# Antibody Fv design against a Nudix hydrolase domain-containing protein

The target is a Nudix hydrolase domain-containing protein from Actinomycetota.

Target sequence, possibly a single domain: MSIRIRVCAFLSRDDEVLLVKHEKESREYWLLPGGGVEQGEDLHQAIIRELKEETSLDVKPRQLLFVGESISPEDRHVLHVCFKCDQIGGDLKVHKDERLKDALFFDKSELAKLTIYPNITSNLIEFLTDENKTKNAEYLGNLWH

Starting Fv, numbered sequentially along each chain: VH: EVQLVESGGGLVQPGGSLRLSCAASGFTVSSYLMSWVRQAPGKGLEWVSVIAIDGRTHYADSVKGRFTISRHNSKNTLYLQMNSLRAEDTAVYYCARFTDIDSVWGQGTTVTVSS VL: DIVMTQSPSFLSASVGDRVTITCRASQGIYTWLAWYQQKPGKAPKLLIYAANMLASGVPSRFSGSGSGTEFTLTISSLQPEDFATYYCQQNYDYPSATFGQGTKLEIK

This is the structural model for those sequences.
């Protein structure tokens, strides 16, 4: 049908990254917080809105970290756009609903044990361990699978 | 209700020192980026200093080396230690909490540096 | 530091007028620009964030536009309570946040 644009935030603190837990069709997985861009907002505004809605955090988007896609055989096409973010306020409080179940910070050893969508576990670990990897955005291609 | 209340202003001689306090209620100071902004009589707003959530501090060039921002978490209070004061530091000093969509300001406290 | 320059510095207008205030940044700041209103003896009040987003409780006669280096605050039909000083603020160069010099809007 149409290509969805999903923005997401890489927000790190104390060598940990914030992830949110989703449940869909009895499957649970972790992903970077974020969501769909709405009519009339730019990508930064969408990140600010989504982080506030999902996690109660006030964030400042910084540089672009990556662009990637999820292109499925079954007509699902999502353009993922990820920004590095800094927390500028708030205390983490997840706003649970039918889909959003939890939000937590994870270190690199914990990330390796999670089911993360899309397949960006290695990228997240690199961003946490090497600040130079956060300075030049990369196109990651199709992350479906 | 979110509120900021400054105190500690007054008259001080050039070269003197003064510590400003900013008491916060309705939110936790250490959970937010917190700022000091000043306004000299009849002049515009001038950003002075900020303390980030992780405790790192930054200063305007005009006050660097003389002013120190800090916070006391159990008292939920922001401070500005002002040393080596000059006549040009005369201003109303505001503490402020800025997010991208909101700002909270105190009423201000007046510092006058004069012989 | 990013220098913010407002024009005009001073403006005289009548109730009902359309008023425009301009702010220029010394470098690109995308849409990271806020507008504040300040009345004598009072702390500033946020009007516009992210260049064009109305803050909570702000009347729709206020609007903002621009990106990059040039920004505009517009009041579509000036009301008596709008006579104040207006400031732009960049918040692109986090953690610093510099202000323009201000525009004083007075009753004609």

All structures and binding effects described here are computed, not measured.

## Heavy L33E, light N52D and light N91F

For this mutant, predicted affinity falls far below that of the starting design, which remains the current lead. In the lead, heavy Leu33 lies against target Ile88 and shares a backbone hydrogen bond with it. Light Asn91 hydrogen-bonds to target Lys60, and light Asn52 grazes target Gln45. The mutant cannot be placed reliably on the target. A charge beside hydrophobic Ile88 is a plausible liability, but no substitution is isolated.

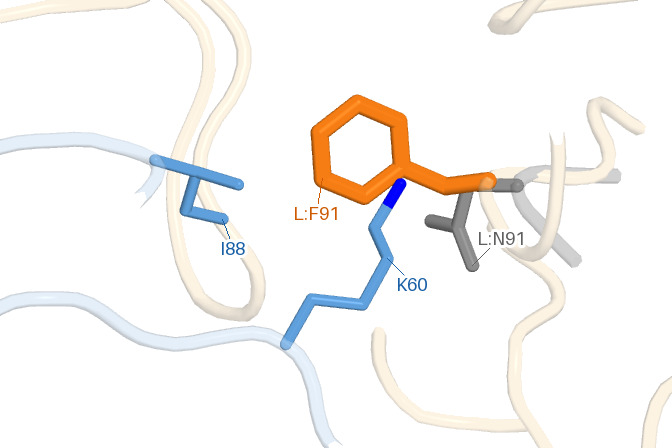
Light N91F near target Lys60 and Ile88, with the old side chain gray, the new one orange and target residues blue. Here and below, any dashes link polar atoms that lie close in one sampled model; some don't hold up in repeat predictions, and the text doesn't count them.

## Heavy Y32I

Heavy Y32I is expected to weaken the complex greatly and is dropped. Heavy Tyr32 rests on target Gly89 and Gly90, whereas the mutant has no dependable binding geometry. Glycines leave the backbone exposed, and a flat ring probably covers that surface better than a branched side chain.

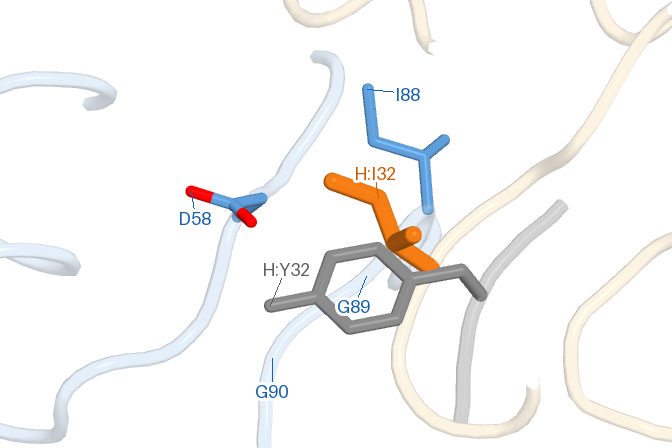
Heavy Y32I with target Asp58, Ile88, Gly89 and Gly90.

## Heavy D100E

The heavy D100E mutant looks like a better binder in the predictions and becomes the current lead. In CDR-H3, Asp100 touches target Ile48. Glu100 keeps that contact and adds a salt bridge to target Lys60, so the extra methylene apparently brings the same charge within reach of the lysine.

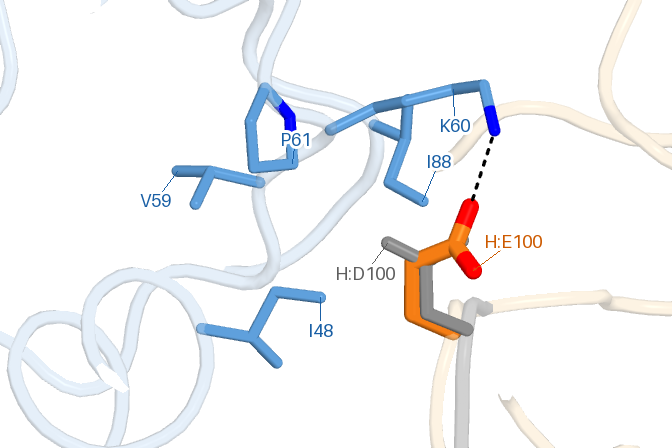
Heavy D100E with target Ile48, Lys60 and nearby residues.

## Heavy L33K, light T31I and light N91Q

Against the current lead, this mutant ranks far lower for predicted binding and is set aside. The lead has heavy Leu33 on target Ile88, light Thr31 just reaching target Asp42, and the light Asn91 backbone bonded to target Lys60. The mutant's contacts are too uncertain to read. Charges of both signs at heavy 33 now accompany large losses, though always alongside other substitutions.

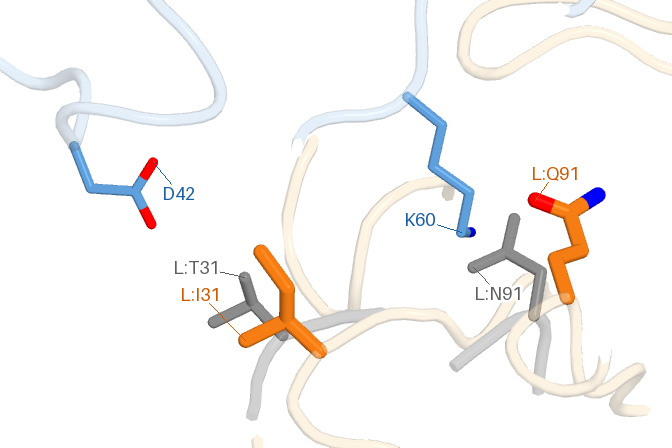
Light N91Q and T31I with target Asp42 and Lys60.

## Light W32F, M53F and Y94E

Together, these substitutions boost predicted binding, and all are carried forward. Light Tyr94 lies against target Lys60, Arg62 and Ile88. Glu94 gives up the Arg62 packing but forms a salt bridge with Lys60, against which heavy Glu100 now also packs.

Light Phe32 keeps the tryptophan's contacts with target His44, Lys60 and Pro61 but loses Ile48. Light Phe53 takes over the methionine's contact with target Gln45, while light Ala50 stops packing there. The added charge pairing may explain the gain, but its share is unknown.

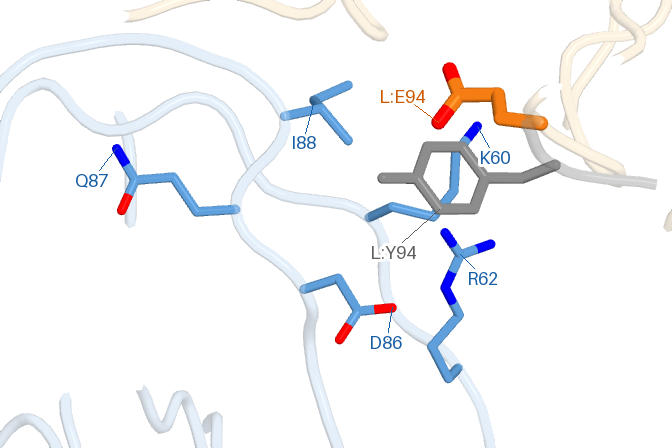
Light Y94E with target Lys60, Arg62, Ile88 and nearby residues.

## Heavy T99S, light N91G and light Y92F

For this mutant, computed affinity declines, and the current lead stands. Heavy Ser99 still touches target Asp58, and light Gly91 keeps the backbone bond to target Lys60. Light Phe92, however, loses the tyrosine's backbone hydrogen bond to target Arg62. That loss, or a CDR-L3 loosened by glycine, could be responsible.

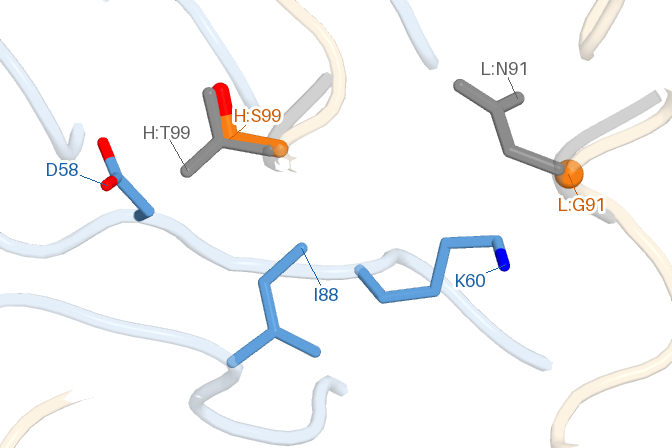
Heavy T99S and light N91G with target Asp58, Lys60 and Ile88.

## Light Y30K, N91D and E94N

These substitutions are expected to weaken the complex and are not kept. Light Lys30 loses the tyrosine's contact with target His44. Light Asn94 gives up the salt bridge to target Lys60 and the contact with Ile88, while light Asp91 gains its own bridge to Lys60. Among other shifts, light Thr31 and Ala50 lose hydrogen bonds to target Asp42 and Gln45, respectively. The relocated acid seems insufficient to offset these losses.

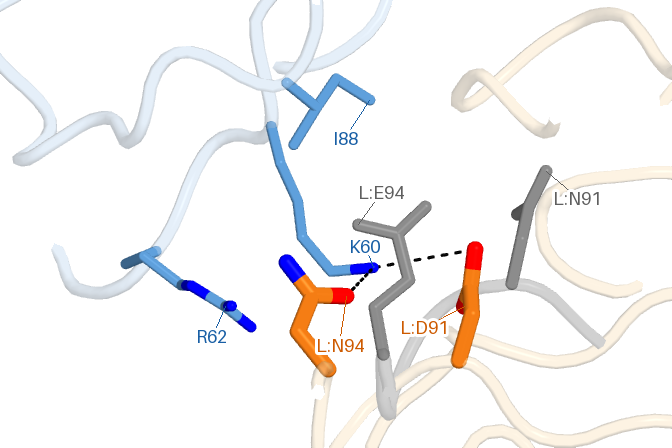
Light E94N and N91D with target Lys60, Arg62 and Ile88.

## Light N91D

Alone, light N91D is predicted to bind about as well as the current lead, which is retained. Asp91 makes the same backbone hydrogen bond to target Lys60 as Asn91, this time without a salt bridge. With heavy Glu100 and light Glu94 already engaging that lysine, another acid may have little to add.

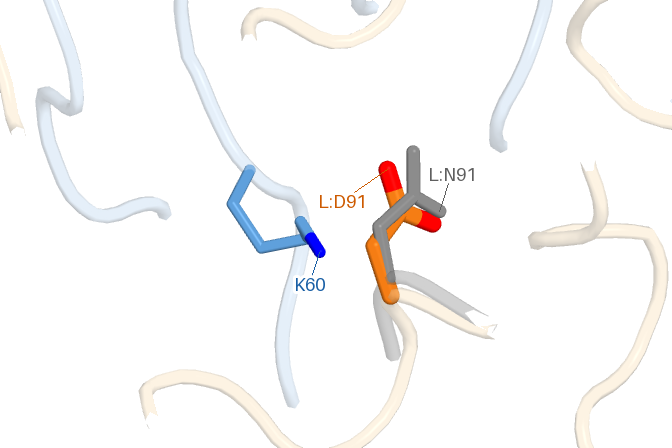
Light N91D with target Lys60.

## Heavy S31N, heavy Y32L and light N52Q

Compared with the current lead, this mutant ranks far lower for modelled binding and is discarded. In the lead, heavy Ser31 hydrogen-bonds to target Gly90 and Asp91, heavy Tyr32 covers target Gly89 and Gly90, and light Asn52 bonds to target Gln45. No trustworthy arrangement emerges for the mutant. The resemblance to heavy Y32I suggests that losing the ring contributes.

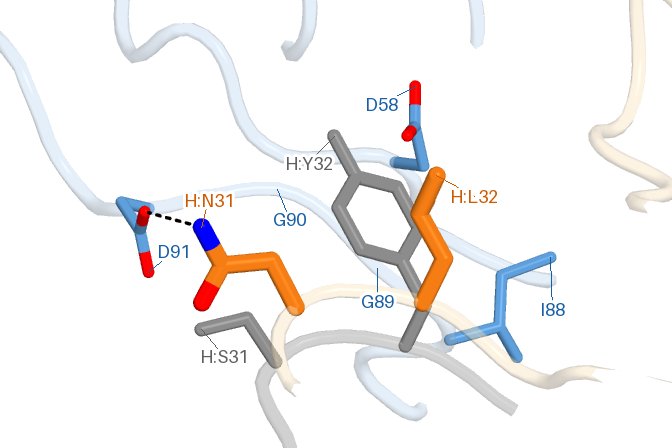
Heavy S31N and Y32L with target Gly89, Gly90, Asp91 and nearby residues.

## Heavy T28F, heavy L33F and light N52T

The net effect of these substitutions is to reduce predicted binding, so the lead is unchanged. Heavy Phe28, like the threonine, only brushes target Asp91. Heavy Phe33 preserves the backbone bond to target Ile88 and adds packing there. Light Thr52 loses the asparagine's hydrogen bond to target Gln45, perhaps through shorter reach, which is the most visible cost.

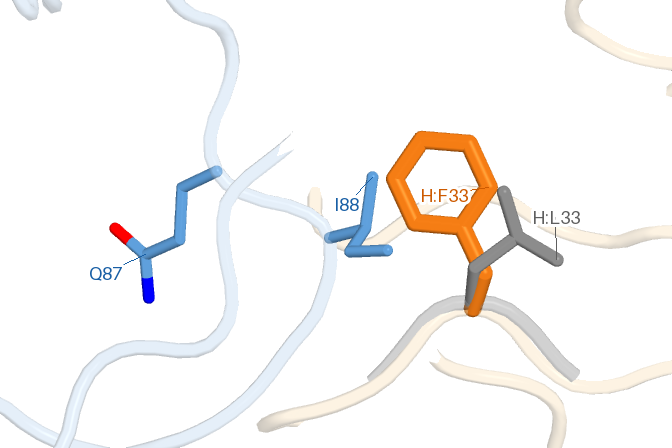
Heavy L33F with target Gln87 and Ile88.

## Heavy E100Y, light Y30H and light T31Y

For this mutant, predicted affinity drops sharply, and the lead stays. Heavy Tyr100 lies against target Ile48, Lys60 and Pro61 but cannot replace the glutamate's salt bridge. Light Tyr31 trades the threonine's bond to target Asp42 for bonding and packing with target His44, while light His30 and Phe32 lose contact with that histidine. Both the missing charge and the rearranged CDR-L1 contacts probably matter.

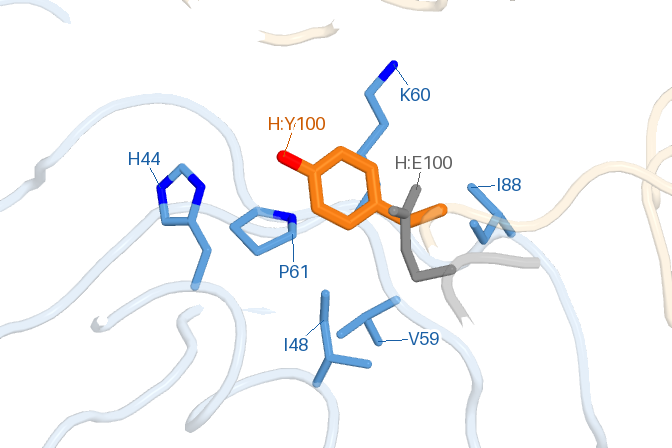
Heavy E100Y with target Ile48, Lys60, Pro61 and nearby residues.

## Heavy T99N

Heavy T99N is expected to weaken the complex, so Thr99 is kept. Asn99 maintains the contact with target Asp58 and adds a hydrogen bond to it, and light Ala50 gains packing against target Gln45. These contacts do not explain the decline.

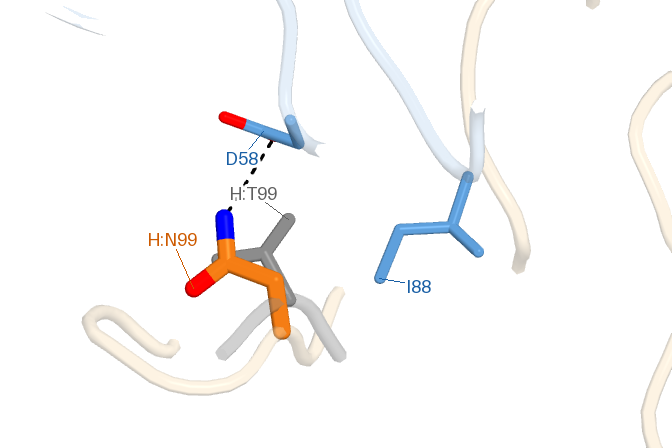
Heavy T99N with target Asp58 and Ile88.

## Heavy S31N, light T31N and light F32W

As modelled, this mutant looks like a much poorer binder than the current lead and is dropped. Heavy Asn31 keeps the backbone bond to target Gly90 but loses the serine's hydrogen bond to Asp91. Light Asn31 loses the threonine's bond to target Asp42, and light Ala50 and Asn52 lose theirs to target Gln45. Light Trp32 touches the same residues as Phe32. The lost polar contacts seem to outweigh new ones between heavy Tyr32 and target Asp58, and between light Phe53 and target Asp42.

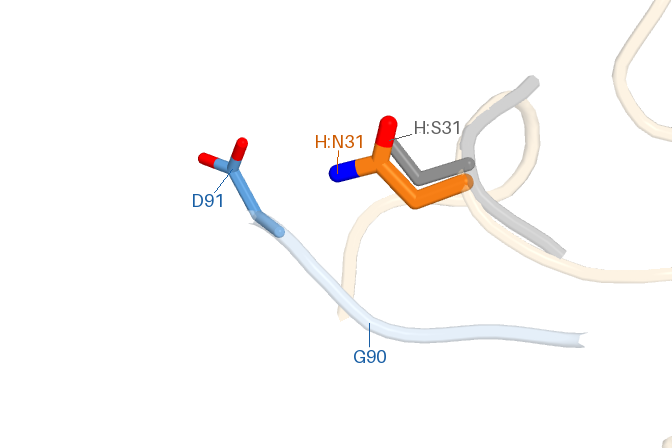
Heavy S31N with target Gly90 and Asp91.

## Heavy T28E, heavy S31N and light F53S

Set against the current lead, this mutant ranks lower for predicted binding and is not adopted. Heavy Glu28 loses the threonine's faint contact with target Asp91, and heavy Asn31 again lacks the hydrogen bond to it. Light Ser53 no longer reaches target Gln45. The recurring loss at heavy 31 suggests that a small hydroxyl fits best, though S31N is never tested alone.

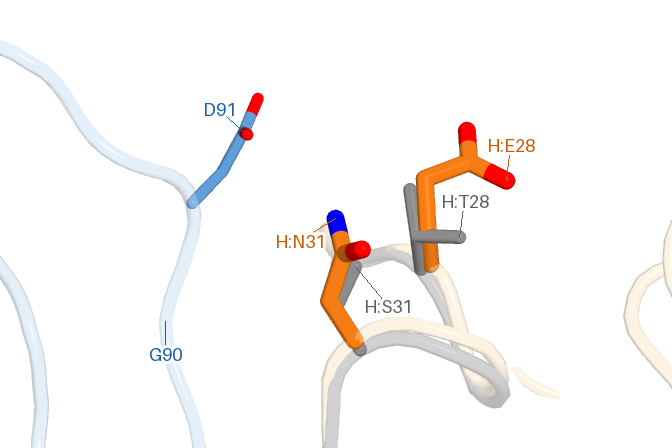
Heavy S31N and T28E with target Gly90 and Asp91.

## Light N52Q, N91L and A97P

These substitutions raise predicted binding, and the mutant becomes the current lead. Light Gln52 keeps the hydrogen bond to target Gln45 and adds one to the backbone of target Gly40. Light Leu91 preserves the backbone bond to target Lys60, and the light Tyr92 backbone now bonds to that lysine too. Neither alanine nor proline at light 97 makes lasting target contact. The longer amide and a stiffer CDR-L3 may each help, but their effects cannot be separated.

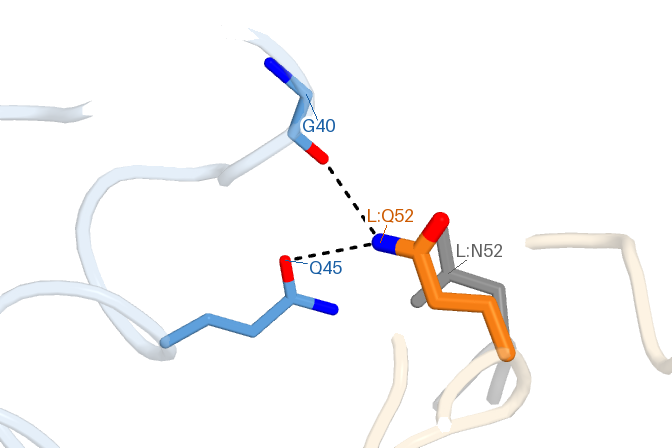
Light N52Q with target Gly40 and Gln45.

## The resulting design

This lead is the best design overall and is predicted to bind far better than the start, with a confidently modelled interface. It carries heavy D100E and light W32F, N52Q, M53F, N91L, Y94E and A97P.

Final Fv: VH: EVQLVESGGGLVQPGGSLRLSCAASGFTVSSYLMSWVRQAPGKGLEWVSVIAIDGRTHYADSVKGRFTISRHNSKNTLYLQMNSLRAEDTAVYYCARFTEIDSVWGQGTTVTVSS VL: DIVMTQSPSFLSASVGDRVTITCRASQGIYTFLAWYQQKPGKAPKLLIYAAQFLASGVPSRFSGSGSGTEFTLTISSLQPEDFATYYCQQLYDEPSPTFGQGTKLEIK

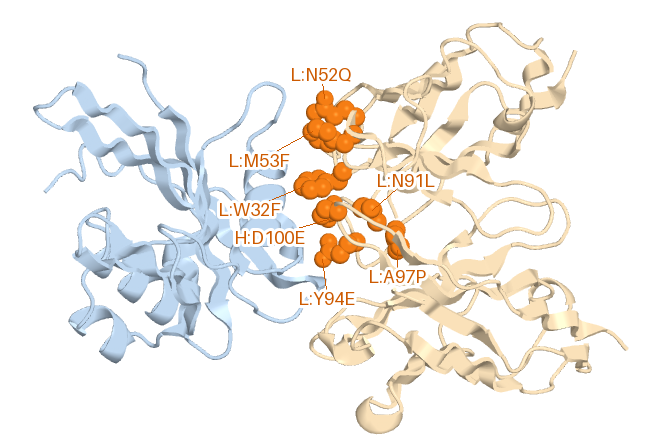
The final complex, with the target pale blue, the binder pale orange and side chains that differ from the start as orange spheres.

## What this target wants from a binder

The predictions favor glutamates at heavy 100 and light 94 around target Lys60, with light Glu94 also bridging to target Arg62 in the final design. Only heavy Glu100 has its benefit demonstrated in isolation. Light 91 holds Lys60 through its backbone and accommodates asparagine, aspartate or leucine.

Along target Ile88 to Asp91, they favor a small hydroxyl at heavy 31, an aromatic ring at heavy 32 and a hydrophobic leucine at heavy 33. Threonine is preferred at heavy 99, beside target Asp58. Around target Gly40 to Gln45, the favored combination is aromatic residues at light 30, 32 and 53, threonine at light 31 and a long amide at light 52.

They argue against an aliphatic replacement for heavy Tyr32 and, less directly, against charge at heavy 33, asparagine at heavy 31 or removal of either glutamate. An added hydrogen bond, as with heavy T99N, is not enough reason to keep a substitution.